Researcher: The target is a stress-response A/B barrel domain-containing protein from Actinomycetes: MFNHVGHLTLALGTTDDQVEAILSGLLALPGQIHGLVEAEVVRDAGLTDGNATLRFHMRFDSEEAWRVYGKHPAHVAVVTEHIAPVLGSKAFVQYDDAAVRRGFATTPE

The starting minibinder is: SKEDERFAAGHFAKLLRNYLLDFTEEEIKELARELAKLFNEDASEQEVLELLKRKGVNEKNIAKIISMVEMLD

Folding the sequences together gives this model.
Amino acid sequence: MFNHVGHLTLALGTTDDQVEAILSGLLALPGQIHGLVEAEVVRDAGLTDGNATLRFHMRFDSEEAWRVYGKHPAHVAVVTEHIAPVLGSKAFVQYDDAAVRRGFATTPE
Amino acid sequence: SKEDERFAAGHFAKLLRNYLLDFTEEEIKELARELAKLFNEDASEQEVLELLKRKGVNEKNIAKIISMVEMLD
């Protein structure tokens, strides 16, 4: 599957309701956008100064589905109505599942 | 498509009204339309920057608009 992961740092003074609107808006997108299979969102736990405010992970059937998603009206609406007004900065990573590398703990015994 | 471009133009106009308080409604609608066209055509960041400078958008608001467009990529 194809993956689009973003970390958003929101502007000072962003309210909890504004954050929730972003999370809810992003979570609603798989029901509206063909080829977007899964949306996962999380607020940062707040344990370290300078962390992003939230993270999202969108999973797609294909890279082409991700390119279609970028211009999709439902995605444009979430971005323009809920994200852009409070966005400070962002960092994105795109990758195919085949590019993922994994390390595992070894269990004694 | 022209329908997707018109949809984006409507949303861009809504956003721009909040940022560009010194622009007239006609100026906002025209900028939103041009920005939506560039977005639909996959225009470069430089082309978006040149549009915003030509329209007299200040540097703070240019940065916000470019950040929004990059969010959609």

Modeller: All structures and changes in binding here are predictions, not measurements.

Researcher: The first step is L15F, in binder helix 1, where leucine rests against target A84 and P85. Is it an improvement?

Modeller: Yes, a large predicted one, so this becomes the parent sequence. Phenylalanine keeps A84 but leaves P85. Binder K64 replaces Y19 in hydrogen bonding to the target's A84 backbone, binder M68 and M71 gain packing, and binder E70 loses its salt bridge to target K90. The larger ring may reseat the interface.

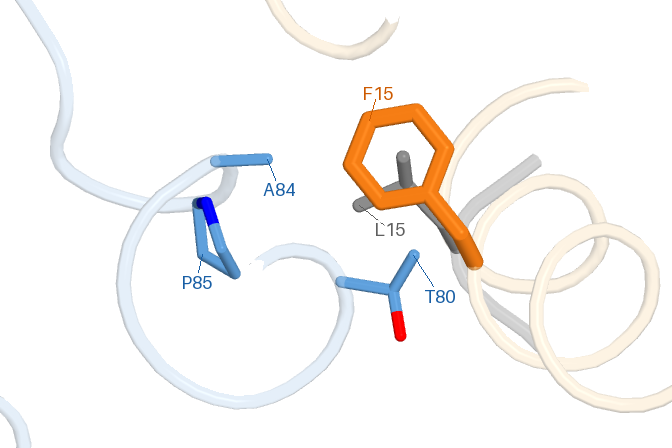
L15F beside target T80, A84 and P85, with the old side chain gray, the new one orange and target residues blue. Dashes in these pictures mark polar contacts in a single prediction; the text goes by what most predictions agree on, which may be fewer bonds.

Researcher: In helix 2, binder F39 leans on target K71. What does F39A do?

Modeller: Predicted binding weakens, so F39 stays. Alanine hardly reaches K71 and is probably too small here, although binder D73 gains a salt bridge to that lysine.

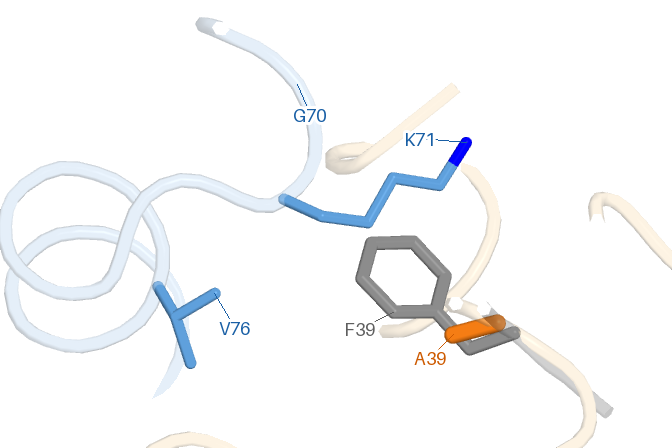
F39A beside target G70, K71 and V76.

Researcher: Binder F7 in helix 1 meets target P73, and M68 in helix 4 meets target T80 and A84. Should I worry about F7I with M68N?

Modeller: Yes, predicted binding is far worse, with no reliable bound arrangement. Asparagine may be too short and polar to replace methionine, but neither substitution is isolated.

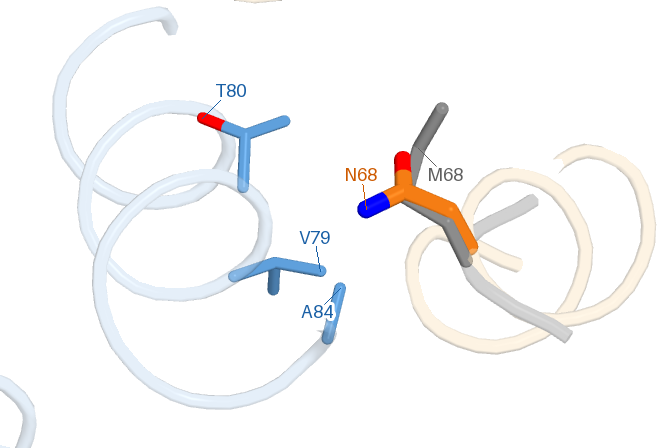
M68N beside target V79, T80 and A84.

Researcher: Binder A8 in helix 1 grazes target V76, while F39 contacts target K71. Does A8F with F39Y improve the fit?

Modeller: No, modelled binding worsens greatly, and the binder's placement is uncertain. A ring at position 8 may crowd the target helix, though the tyrosine could also contribute.

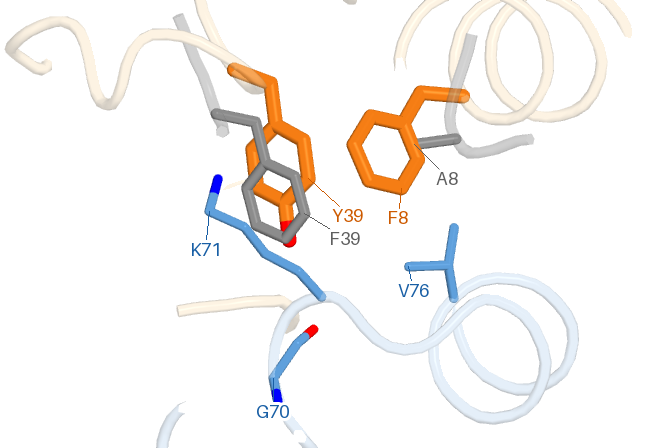
F39Y and A8F beside target G70, K71 and V76.

Researcher: Binder loop residue D42 forms a salt bridge with target K71. Does D42W beat the parent sequence?

Modeller: No, it is predicted to be worse. Tryptophan lies against target R67 and K71, and the binder's F39 backbone hydrogen bonds to K71, but these apparently cannot replace the charge pair.

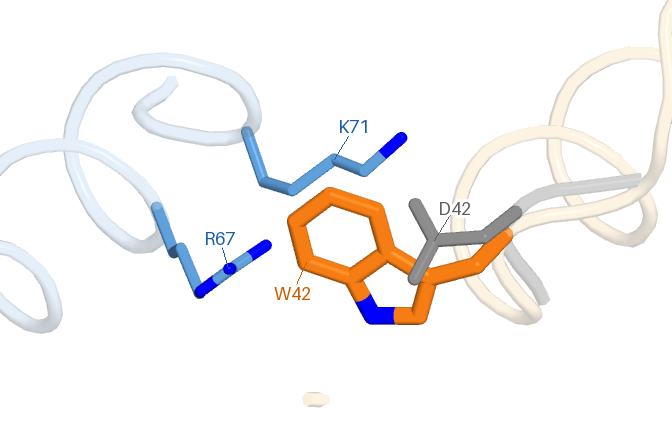
D42W beside target R67 and K71.

Researcher: What follows from A8L with L72Y? Binder A8 skims target V76, and L72 in helix 4 sits against target V76 and V79.

Modeller: Computed binding becomes much weaker, without a dependable bound structure. Either larger side chain could overfill the space around V76.

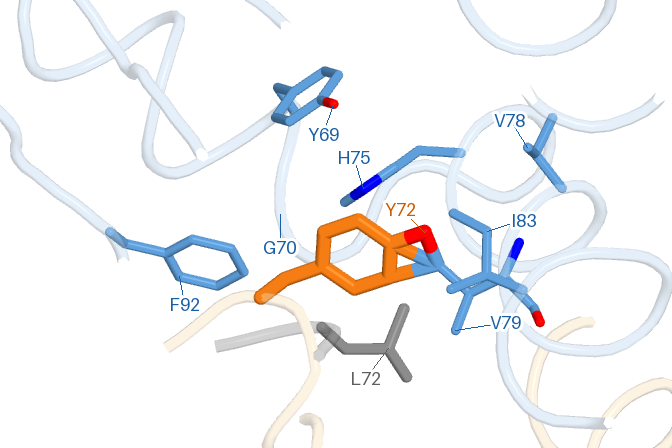
L72Y among target residues including H75, V79, I83 and F92.

Researcher: F7Q with F39L replaces the binder rings touching target P73 and K71, respectively. Could that wreck binding?

Modeller: It is predicted to enhance it greatly, and both enter the parent sequence. Each new residue keeps its partner, binder A8 and F12 settle onto target V76, and the binder's N40 backbone hydrogen bonds to target K71. Some packing is lost elsewhere, but less bulk may let the helices approach more closely. Neither substitution can take sole credit.

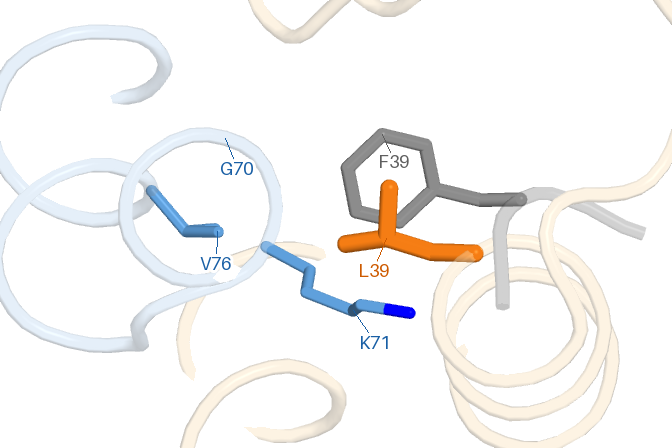
F39L beside target G70, K71 and V76.

Researcher: Binder F12 in helix 1 spans target V76 and T80. Does F12L improve complementarity?

Modeller: No, predicted binding worsens. Leucine holds V76 but loses T80, suggesting that the ring's reach matters.

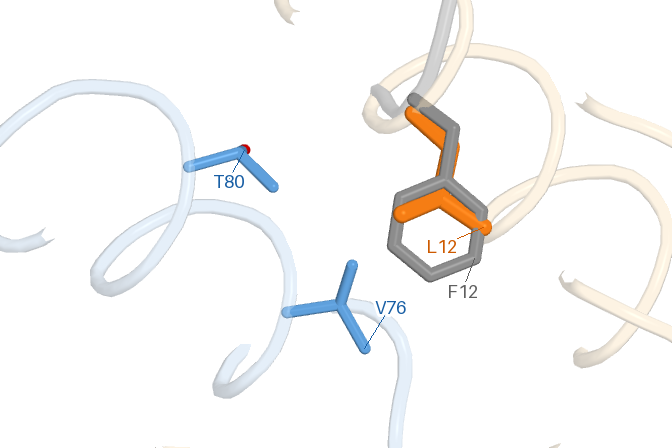
F12L beside target V76 and T80.

Researcher: Binder H11 in helix 1 touches target P73, V76 and A77, while M68 touches target T80 and A84. Is H11V with M68I an improvement?

Modeller: No, a large predicted setback. Isoleucine keeps both partners, but valine loses P73, and binder A8, F12 and F15 all shed contacts. Helix 1 seems to sit less snugly, though either substitution could be responsible.

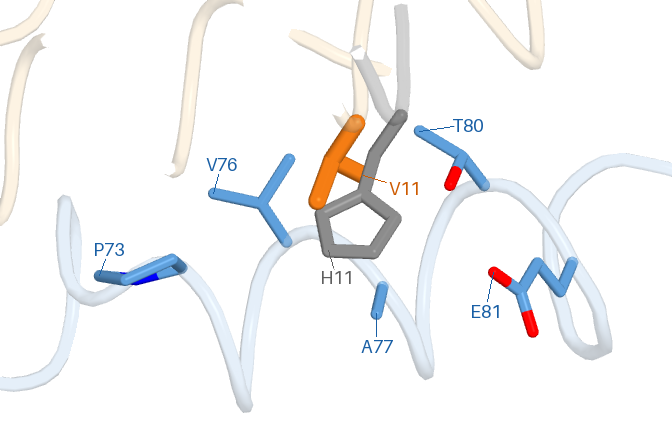
H11V beside target P73, V76, A77, T80 and E81.

Researcher: In helix 4, binder E70 brushes target K90 and F92, while M71 nestles among target L8, V79, I83, L87, K90 and F92. What is the effect of E70Q with M71Q?

Modeller: Binding is expected to become much weaker. Binder Q71 retains only target V79, I83 and F92. A polar amide in this largely hydrophobic pocket is the likelier cause, though the pair leaves that open.

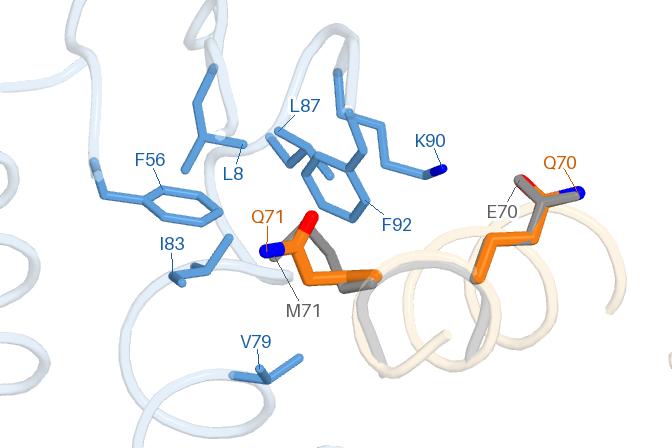
M71Q and E70Q among target residues including L8, V79, I83, K90 and F92.

Researcher: Should H11Q with D73P concern me? Binder H11 lies on target P73, V76 and A77, and the binder's terminal D73 scarcely meets target W66 and F92.

Modeller: Yes, predicted binding falls sharply. Glutamine keeps A77 and hydrogen bonds to target E81, while the proline's backbone bonds to target H4. Lost histidine packing may outweigh those bonds, or proline may constrain the terminus unfavorably.

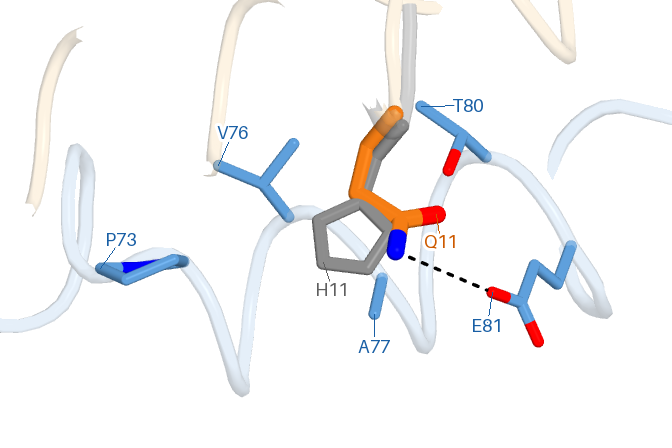
H11Q beside target P73, V76, A77, T80 and E81.

Researcher: Binder M71 occupies the pocket around target L8, I83 and F92. Does M71F fit better?

Modeller: No, computed binding is about the same, so methionine stays. Phenylalanine reaches the same partners, suggesting that the pocket accepts either large hydrophobic side chain.

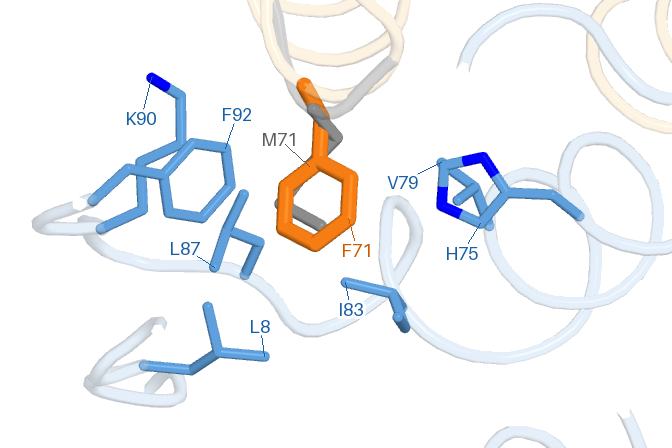
M71F among target residues including L8, V79, I83, L87 and F92.

Researcher: Binder L39 contacts target K71, and E70 only skirts target K90 and F92. Does L39F with E70M improve on the parent sequence?

Modeller: No, the prediction is worse. Phenylalanine adds target V76, but binder A8 loses it, and the new methionine hardly engages K90. The ring may hold helix 1 away, although E70M could share the blame.

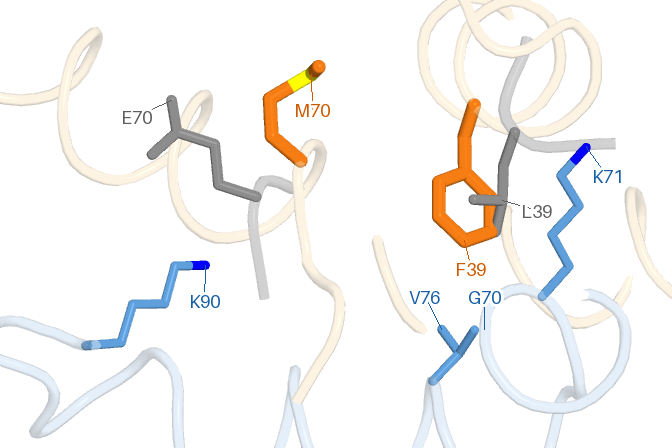
L39F and E70M beside target G70, K71, V76 and K90.

Researcher: Binder A8 rests on target V76, and N40 in helix 2 hydrogen bonds through its backbone to target K71. What does A8V with N40M do?

Modeller: Predicted binding strengthens, and both join the parent sequence. Valine reaches target P73 as well as V76, while methionine keeps the backbone bond and adds packing against K71. Either or both may help by filling spare space.

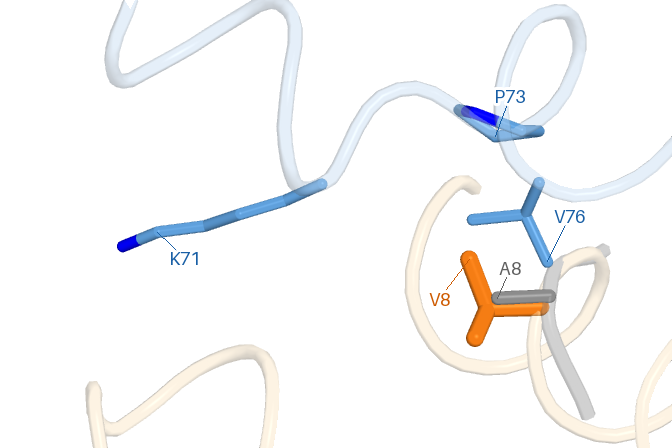
A8V beside target K71, P73 and V76.

Researcher: Binder K14 in helix 1 is barely within reach of target E81. Is K14R a risk?

Modeller: No, it seems to leave predicted binding alone, and lysine stays. Arginine forms a salt bridge with E81, so the contacts do not explain the lack of benefit.

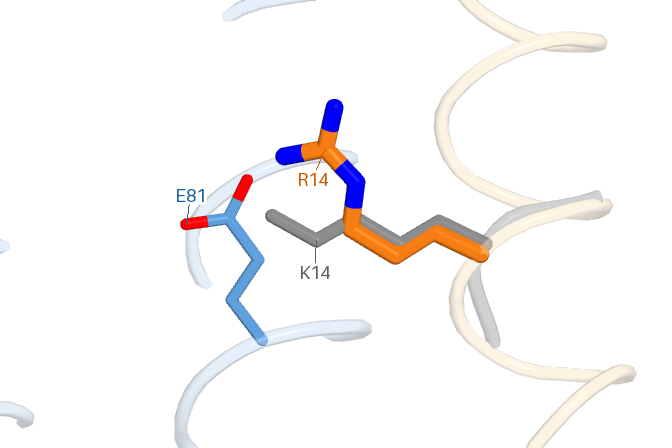
K14R beside target E81.

Researcher: Binder M71 fills the pocket by target I83 and F92, and L72 meets target V76 and V79. Does M71V with L72F improve complementarity?

Modeller: No, modelled binding is roughly unchanged, and neither is kept. Valine touches only V79, while phenylalanine adds target H75 and the binder's E70 backbone bonds to target K90. Those gains may offset the emptier pocket.

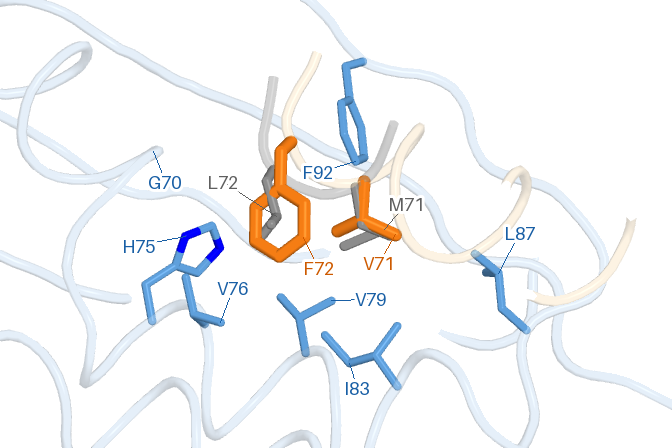
M71V and L72F among target residues including H75, V76, V79 and I83.

Researcher: Is L72R an improvement at that same binder position against target V76 and V79?

Modeller: No, this step is predicted to lose ground. Arginine leaves both valines for target W66, with a backbone hydrogen bond to target H4, and binder M71 loses target L8. A charged side chain probably suits the valine patch poorly.

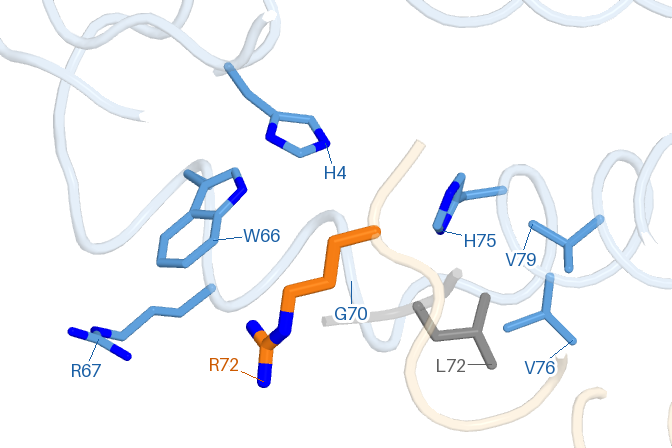
L72R among target residues including H4, W66, V76 and V79.

Researcher: Binder L39 leans on target K71, while D73 only grazes target H4, W66 and F92. What comes of L39I with D73A?

Modeller: Essentially no predicted change, so neither is kept. Isoleucine makes little contact with K71, and alanine remains as peripheral as aspartate. Moderate hydrophobic bulk at position 39 may matter more than that particular contact.

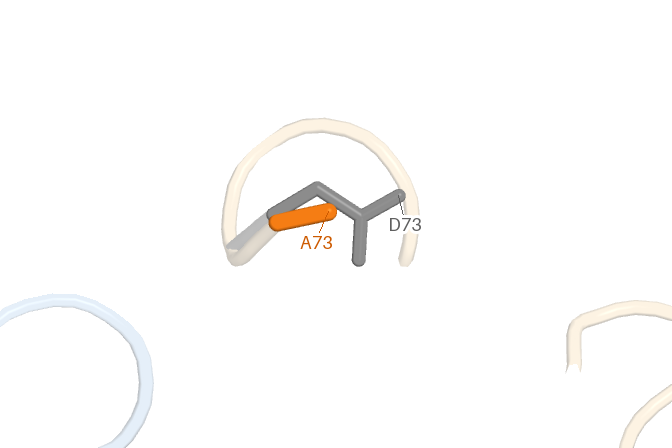
D73A, with no target residue close enough to be drawn.

Researcher: Which design is best overall?

Modeller: The one carrying F7Q, A8V, L15F, F39L and N40M, which has a confidently modelled interface and far better predicted binding than the start: SKEDERQVAGHFAKFLRNYLLDFTEEEIKELARELAKLLMEDASEQEVLELLKRKGVNEKNIAKIISMVEMLD

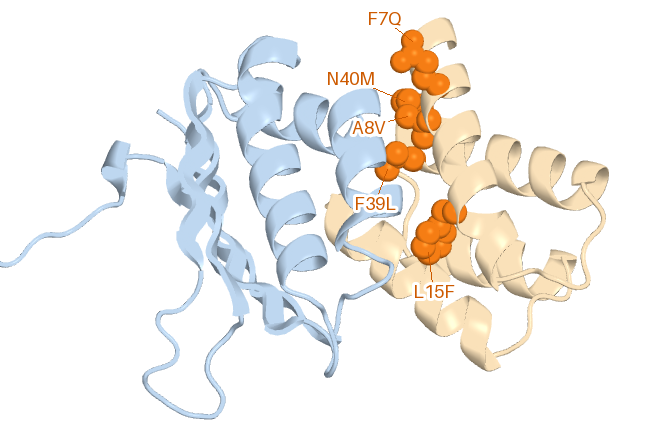
The final complex, with the target pale blue, the binder pale orange and side chains differing from the start as orange spheres.

Researcher: What does this target want from a binder?

Modeller: The predictions favor close, mostly hydrophobic packing along the target from P73 to A84. Binder helix 1 supplies it through Q7, a modest valine at 8, histidine at 11 and aromatic rings at 12 and 15. In helix 4, M68 covers target T80 and A84, methionine or phenylalanine at 71 fills the pocket by target I83 and F92, and a nonpolar residue at 72 covers target V76 and V79. Around target K71, they favor a medium aliphatic residue at binder position 39, methionine at 40 and the charge of D42.

They disfavor shrinking binder position 12 to leucine or 39 to alanine, trading the D42 salt bridge for bulk, and placing arginine at 72. Paired substitutions also caution, less certainly, against large residues at 8, replacing H11, and polar amides at 68 or 71. New polar contacts alone do not guarantee stronger predicted binding.